Student: The target is human Roundabout homolog 1, with this sequence: PPVIRQGPVNQTVAVDGTFVLSCVATGSPVPTILWRKDGVLVSTQDSRIKQLENGVLQIRYAKLGDTGRYTCIASTPSGEATWSAYIEVQAG

The starting design is a 92-residue minibinder: SEAREEIRERFRELLAAVREVLAEEDSANILRHVNEIEDLAADLLEEALKEDEEEEDEEEEEEIERIIQFILQIMNIMNMIAPIHLEAARQQ

Here is the predicted structure of the unmutated complex.
Amino acid sequence: PPVIRQGPVNQTVAVDGTFVLSCVATGSPVPTILWRKDGVLVSTQDSRIKQLENGVLQIRYAKLGDTGRYTCIASTPSGEATWSAYIEVQAG
Amino acid sequence: SEAREEIRERFRELLAAVREVLAEEDSANILRHVNEIEDLAADLLEEALKEDEEEEDEEEEEEIERIIQFILQIMNIMNMIAPIHLEAARQQ
């Protein structure tokens, strides 16, 4: 089963800032990384939101609505591991 | 390679920008520089992750991974700084 070695960390970010969420997982085969926000799969149809290589989730031009609990899900055929962090976006 | 040399040069430039922000005392200037640093870091992170995925030489891969970890730490630090100075700027 996969193991998440470093998951996302709690962050407070300013509106219009850029933040990233990282998820470093090991496993055999190399785990697939998925991201959920408040239990809902994060959509990359929003041009501000991009999943980079190695499962890094990048959010630019942060908005108040980006506040929430983000969960990294590392999956292999043999199992899953999760790691959550809370992100608060503040106007000031 | 040429791509790796460019990543190293851009990383040095990112570090120089961080040093300038840490020396700055004006909150509005700090916030502007934080935004610039976050944009530069995000762009560099994306390129570094692509290069890391393509690199087969273990020694070169370790160097790129160290750079990636430093970029992630820089972004975390900038996100910690921004809310502090956003609050200070509001009171002016």
């Amino acid at each position: 089963p996969p193991v998440i070695r470093q998951g996302p960390v709690n962050q407070t970010v300013a509106v219009d800032g850029t933040f990233v969420l990282s998820c470093v997982a090991t496993g055999s085969p190399v785990p697939t990384i998925l991201w959920r926000k408040d239990g809902v799969l994060v959509s990359t149809q929003d041009s501000r939101i991009k999943q980079l290589e190695n499962g890094v989730l990048q959010i630019r031009y942060a908005k108040l609505g980006d506040t929430g609990r983000y969960t990294c899900i590392a999956s292999t055929p043999s199992g899953e591991a999760t790691w959550s962090a809370y992100i608060e976006v503040q106007a000031g | 390679s040429e791509a790796r040399e460019e990543i190293r040069e851009r990383f040095r430039e990112l570090l120089a920008a961080v040093r300038e922000v840490l020396a700055e005392e004006d909150s509005a200037n700090i916030l502007r520089h934080v935004n610039e640093i976050e944009d530069l870091a995000a762009d560099l992170l994306e390129e570094a992750l692509k290069e890391d995925e393509e690199e087969e030489d273990e020694e070169e891969e370790e160097e790129i991974e160290r750079i990636i970890q430093f970029i992630l730490q820089i972004m975390n630090i900038m996100n910690m700084i921004a809310p502090i100075h956003l609050e200070a700027a509001r009171q002016q």

Where do they meet?

Tutor: Mostly on the target's strands and their adjoining loops. The binder's second helix lies against target Thr18, Lys50, Leu52, Glu53, Val56, Gln58 and Arg60. Its third helix reaches target Gln11, Val13, Ala14, Thr18, Val20, Ala91 and Gly92. All structures here are computed, and every verdict on binding comes from a prediction, with nothing measured.

Student: With that as the parent sequence, what does Ala42 to Trp do?

Tutor: Binder Ala42, in the second helix, makes a backbone hydrogen bond to target Gln58. The variant ranks lower. Its position on the target is uncertain, but a bulky indole may not fit where the backbone comes so close.

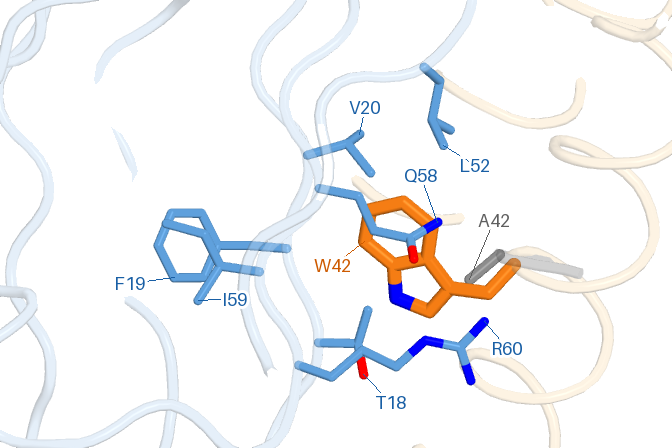
Ala42 to Trp is laid onto the parent's pose near target Thr18, Gln58 and Arg60, with the old side chain gray, the new one orange and target residues blue. Throughout, dashed lines are the polar contacts of just the one model drawn; the text counts only contacts that most of the models share.

Student: What about Asn79 to Trp, in the third helix?

Tutor: Binder Asn79 hydrogen-bonds to target Gln11 and rests against Val13. This variant underperforms in silico and has no reliable placement. Tryptophan probably needs more room than the small amide occupies.

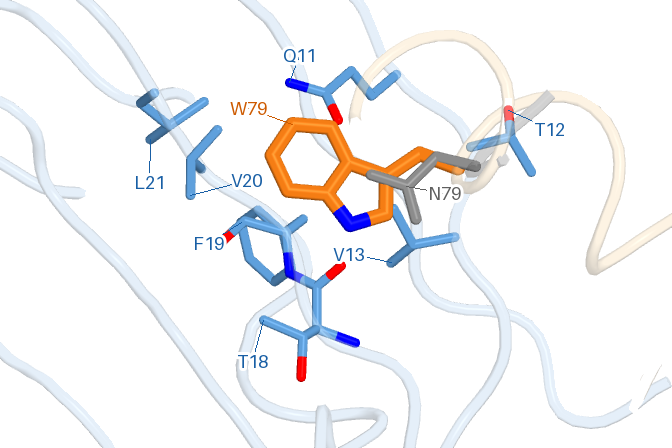
Asn79 to Trp is overlaid on the parent's pose beside target Gln11, Val13 and Thr18.

Student: And Glu46 to Met?

Tutor: Binder Glu46, in the second helix, lies against target Lys50 and Leu52 and forms a salt bridge with the lysine. Methionine ranks lower, leaving the binding mode unclear. It has similar reach but no charge, so losing the salt bridge is a plausible cause.

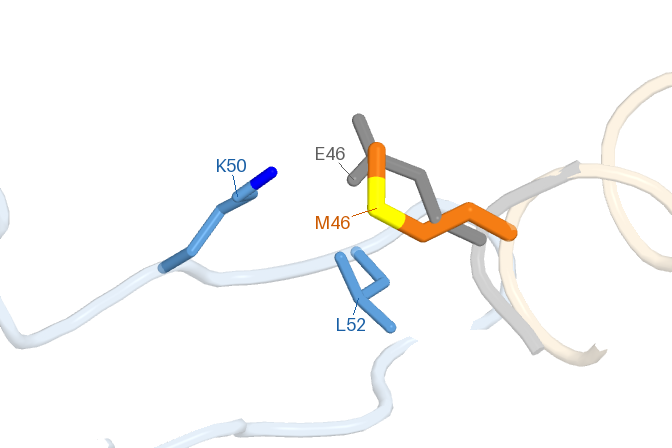
Glu46 to Met is shown with target Lys50 and Leu52.

Student: How does Leu49 to Asn fare?

Tutor: A turn further along, binder Leu49 touches target Leu52, Glu53 and Val56. The mutation underperforms the parent, and no dependable pose emerges. A polar amide is likely a poor partner for this largely nonpolar patch.

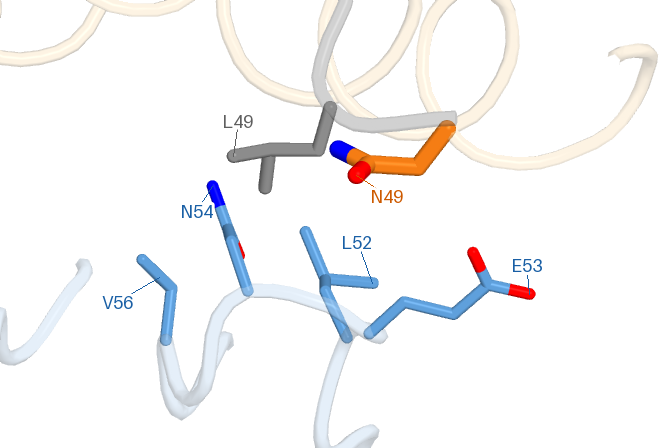
Leu49 to Asn appears beside target Leu52, Glu53, Asn54 and Val56.

Student: Suppose we change Glu38 to Lys.

Tutor: Binder Glu38, in the second helix, leans on target Thr18 and hydrogen-bonds to its backbone. With lysine the design ranks lower and cannot be placed with confidence. Lysine's side chain cannot accept a hydrogen bond as glutamate's can, which may cost it that attachment.

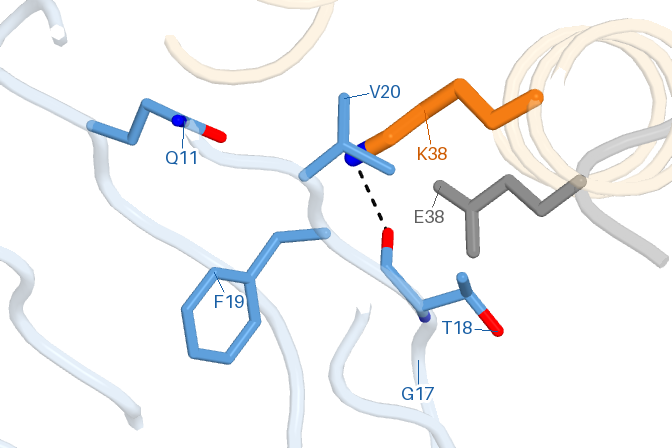
Glu38 to Lys is drawn with target Gly17, Thr18 and Phe19.

Student: What happens with Arg90 to Leu?

Tutor: Binder Arg90, late in the third helix, contacts Gly92 at the end of the target chain. Leucine underperforms in silico. The pose is doubtful, and the original contact does little to explain the drop, though a long polar side chain may suit this edge better.

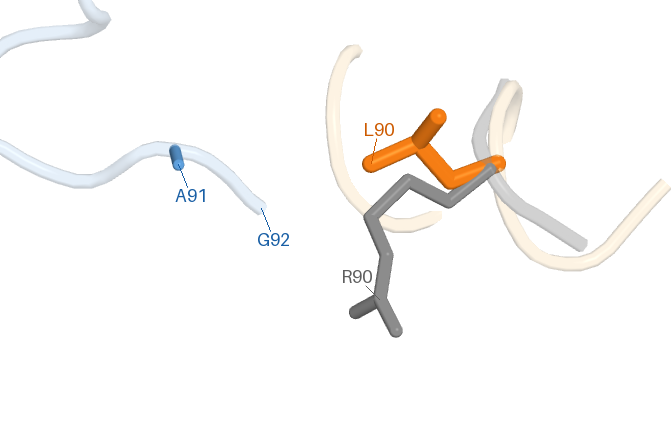
Arg90 to Leu is shown near target Ala91 and Gly92.

Student: And Asp43 to Pro?

Tutor: Binder Asp43, in the second helix, forms a salt bridge with target Arg60. This variant ranks lower, with no trustworthy arrangement. Proline removes the charge and also lacks the backbone NH that a helix relies on, so either could be responsible.

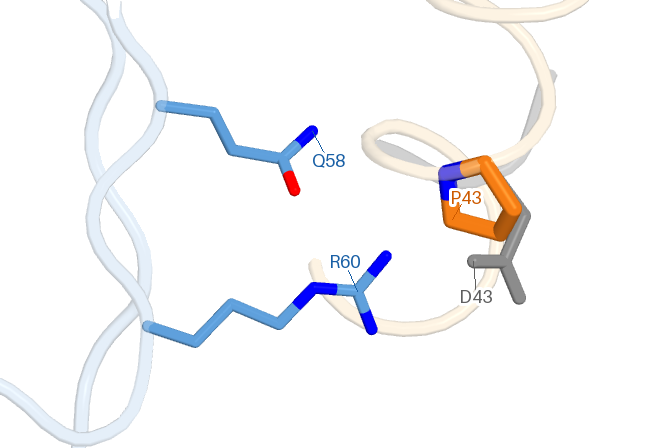
Asp43 to Pro is laid onto the parent's pose near target Gln58 and Arg60.

Student: How about Asn35 to Asp?

Tutor: Binder Asn35, also in the second helix, only grazes target Asp16 and Gly17. Aspartate underperforms, and where the variant sits is unresolved. It would bring a negative charge near target Asp16, so repulsion is a reasonable guess.

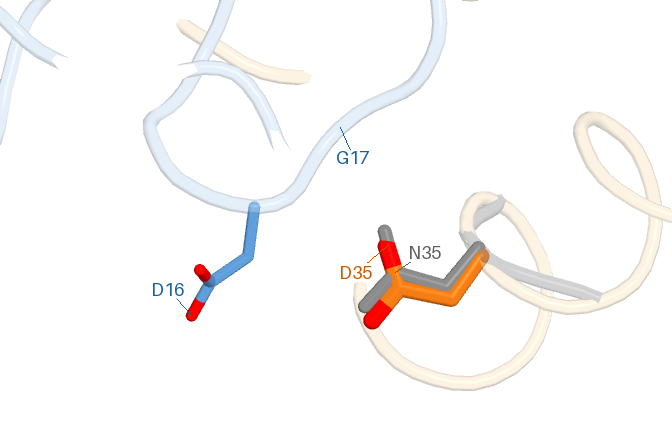
Asn35 to Asp is overlaid on the parent's pose beside target Asp16 and Gly17.

Student: What does Asp43 to Ser do?

Tutor: It replaces the same binder aspartate that pairs with target Arg60. Serine ranks below the parent and gives no convincing pose. It is much less disruptive to a helix than proline, so the two results together point toward the missing charge.

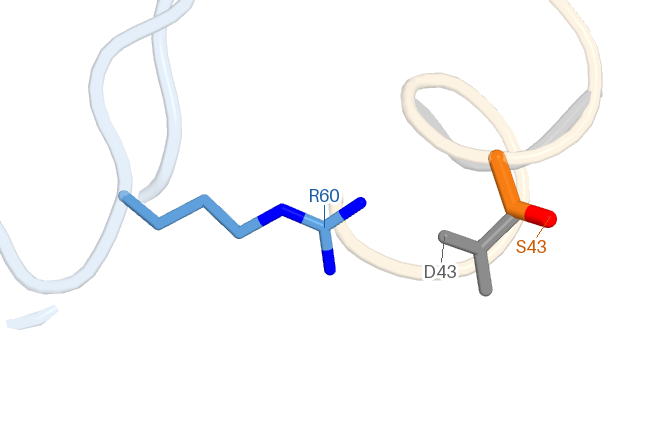
Asp43 to Ser is laid onto the parent's pose next to target Arg60.

Student: And Leu49 to Glu?

Tutor: The binder leucine is still against target Leu52, Glu53 and Val56. Here the variant underperforms in silico, without a settled placement. A carboxylate is costly to bury against nonpolar side chains, and it might also repel target Glu53.

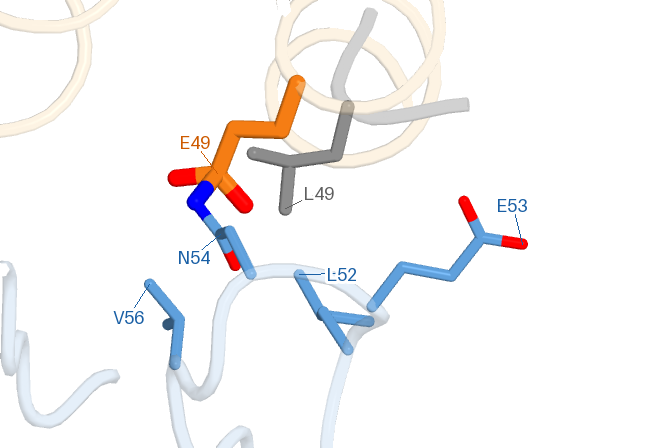
Leu49 to Glu is shown with target Leu52, Glu53, Asn54 and Val56.

Student: What about Glu38 to Asp?

Tutor: Binder Glu38 supplies the hydrogen bond to the target's Thr18 backbone. Aspartate ranks lower, and its contacts cannot be read reliably. The charge is unchanged but the side chain is one carbon shorter, which suggests that reach matters.

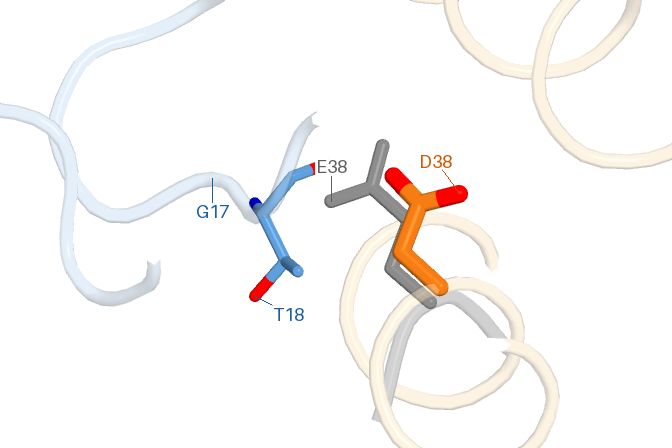
Glu38 to Asp appears beside target Gly17 and Thr18.

Student: How does Leu49 to Val compare?

Tutor: Again the starting point is binder leucine against target Leu52, Glu53 and Val56. This variant outperforms in silico and becomes the parent sequence. Val49 keeps target Leu52 and Glu53 but touches Asn54 in place of Val56. Elsewhere, binder Glu46 gains a hydrogen bond to target Gln58 and a salt bridge with Arg60, while the binder's Glu53 comes against the target's Glu53. A smaller side chain that stays nonpolar may let the helix settle differently.

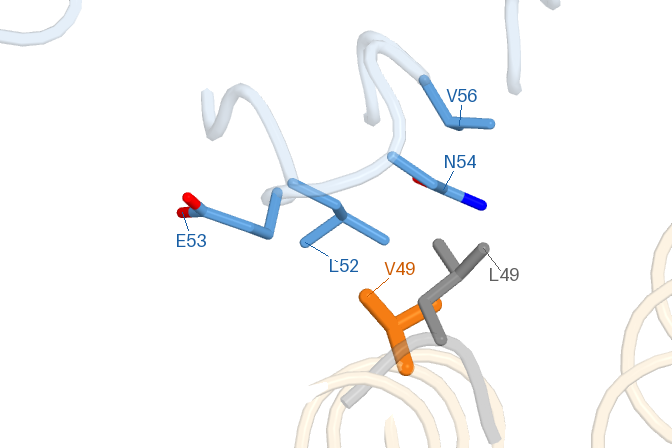
Leu49 to Val is drawn with target Leu52, Glu53, Asn54 and Val56.

Student: On that parent, what does Ala42 to Asp do?

Tutor: Binder Ala42 now just brushes target Thr18, Gln58 and Arg60. The variant ranks far lower, with no credible pose. Despite the nearby arginine, aspartate may be squeezed in with little water around its charge. Taken with tryptophan, this suggests there is little spare room.

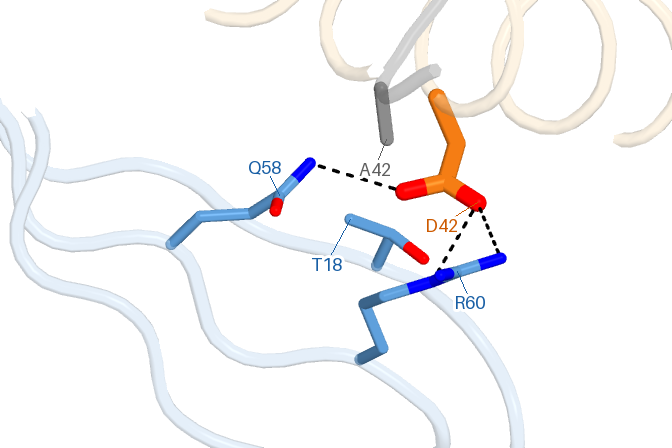
Ala42 to Asp is shown among target Thr18, Gln58 and Arg60.

Student: And Asp43 to His?

Tutor: Binder Asp43 retains its salt bridge with target Arg60 in this parent. Histidine underperforms by a wide margin and leaves the placement in doubt. Like proline and serine, it offers the arginine no negative charge, the likely common problem.

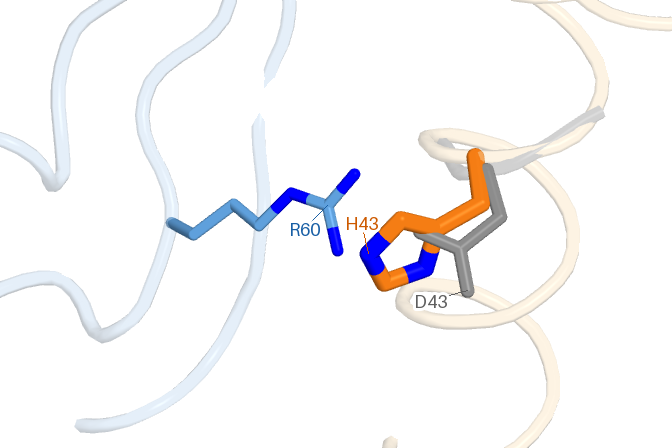
Asp43 to His is overlaid on the parent's pose next to target Arg60.

Student: What about Leu45 to Tyr?

Tutor: Binder Leu45, in the second helix, nestles against target Leu52. Tyrosine ranks much lower, and the complex is poorly defined. Its long, rigid ring and hydroxyl probably fit badly into a contact between aliphatic side chains.

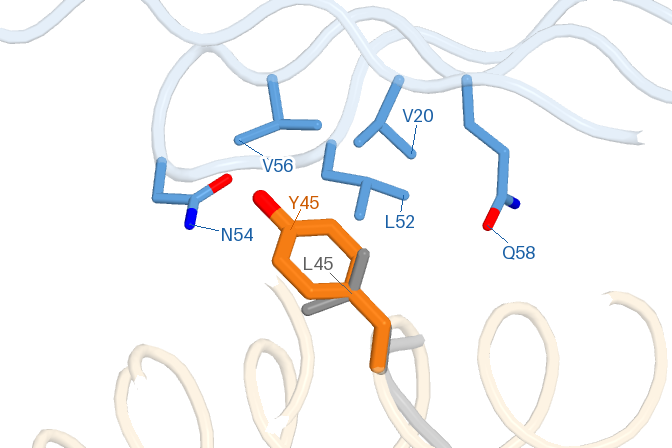
Leu45 to Tyr is laid onto the parent's pose near target Val20, Leu52, Val56 and Gln58.

Student: What happens with Pro83 to Ile?

Tutor: Binder Pro83 sits within the third helix, touching target Thr12. The variant outperforms by a wide margin in silico and takes over as the parent sequence. Ile83 spreads across target Thr12, Val13 and Ala14, and binder Glu46 gains packing against target Lys50. Binder Glu38 stops packing against target Thr18, and binder Asn79 loses its hydrogen bond to target Gln11. Broader nonpolar contact and a more regular helix could both contribute, and this mutation cannot separate them.

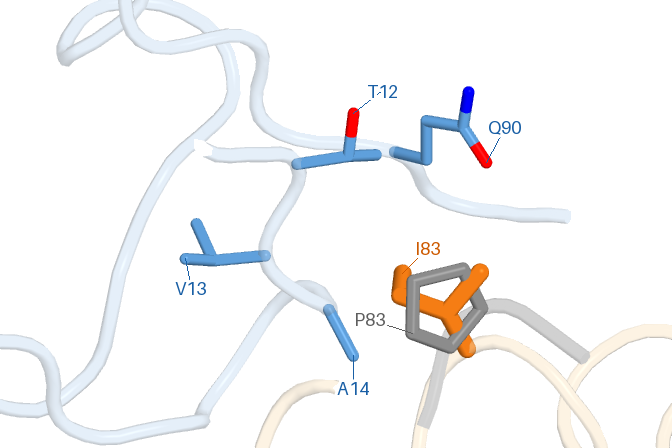
Pro83 to Ile is shown with target Thr12, Val13, Ala14 and Gln90.

Student: How about Asn76 to Leu?

Tutor: Binder Asn76, in the third helix, has no consistent contact with the target. Leucine ranks higher, so it joins Val49 and Ile83 in the parent sequence. Leu76 lies against target Val9 and Gln11, and binder Arg90 gains a hydrogen bond to the target's Ala91 backbone. The leucine seems to extend the nonpolar face of the helix onto surface that asparagine leaves unused.

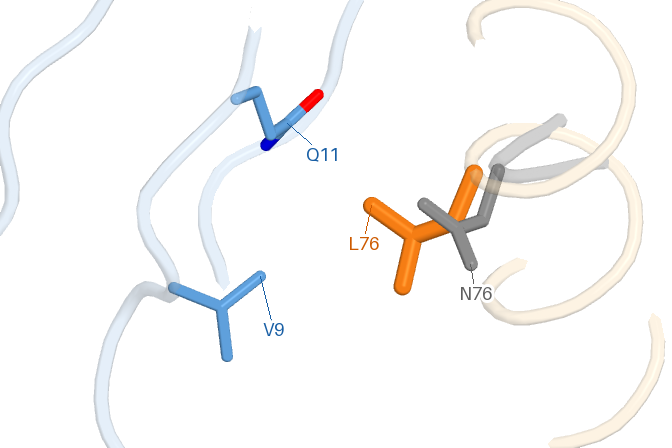
Asn76 to Leu appears beside target Val9 and Gln11.

Student: And Glu38 to Gln?

Tutor: Binder Glu38 still hydrogen-bonds to the target's Thr18 backbone. The variant ranks about level with the parent, which keeps its glutamate. Gln38 makes a hydrogen bond to that backbone too. Set beside lysine and aspartate, this suggests that the right length and a hydrogen-bond acceptor matter more than negative charge.

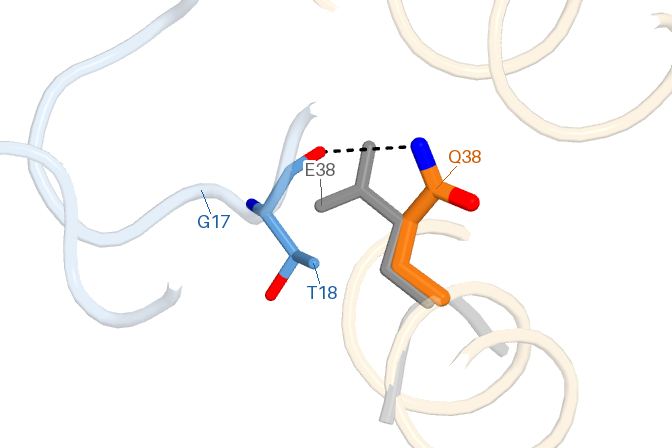
Glu38 to Gln is drawn with target Gly17 and Thr18.

Student: Which design comes out best overall?

Tutor: The one carrying Leu49 to Val, Pro83 to Ile and Asn76 to Leu. It ranks far higher than the start, and its predicted interface is confident.

Its sequence is: SEAREEIRERFRELLAAVREVLAEEDSANILRHVNEIEDLAADLLEEAVKEDEEEEDEEEEEEIERIIQFILQIMLIMNMIAIIHLEAARQQ

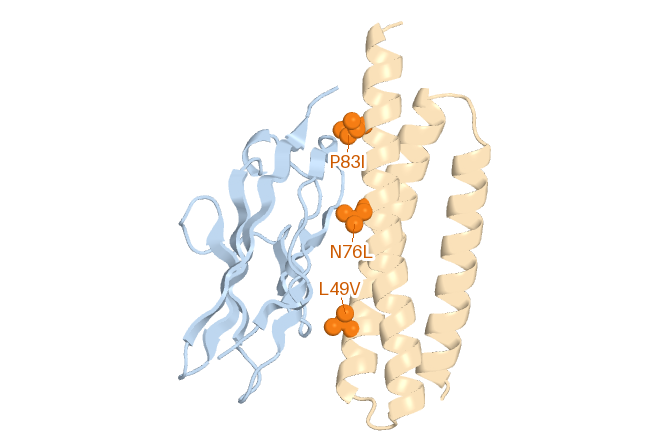
The whole final complex shows the target in pale blue and the binder in pale orange, with side chains that differ from the start as orange spheres.

Student: So what does this target want from a binder?

Tutor: The predictions favor aliphatic side chains on both contacting helices. Binder Leu45 and the compact Val49 cover target Leu52, while Leu76 and Ile83 cover target Val9 and the stretch from Gln11 to Ala14. Binder Leu72 and Met75 add packing around target Val20, though neither is tested by mutation.

Alongside these, the predictions favor acidic binder residues at 43 and 46, facing target Arg60 and Lys50, and glutamate or glutamine at 38 to reach the target's Thr18 backbone. They also favor keeping binder Ala42 small, Asn35 neutral, Asn79 modest in size and Arg90 beside the target's chain end.

They argue against large aromatic rings at binder 42, 45 and 79, aspartate at 35 or 42, lysine or aspartate at 38, polar residues at 49, and proline at 43 or 83. Since the lower-ranking variants lack reliable poses, the reasons for avoiding them remain inferences.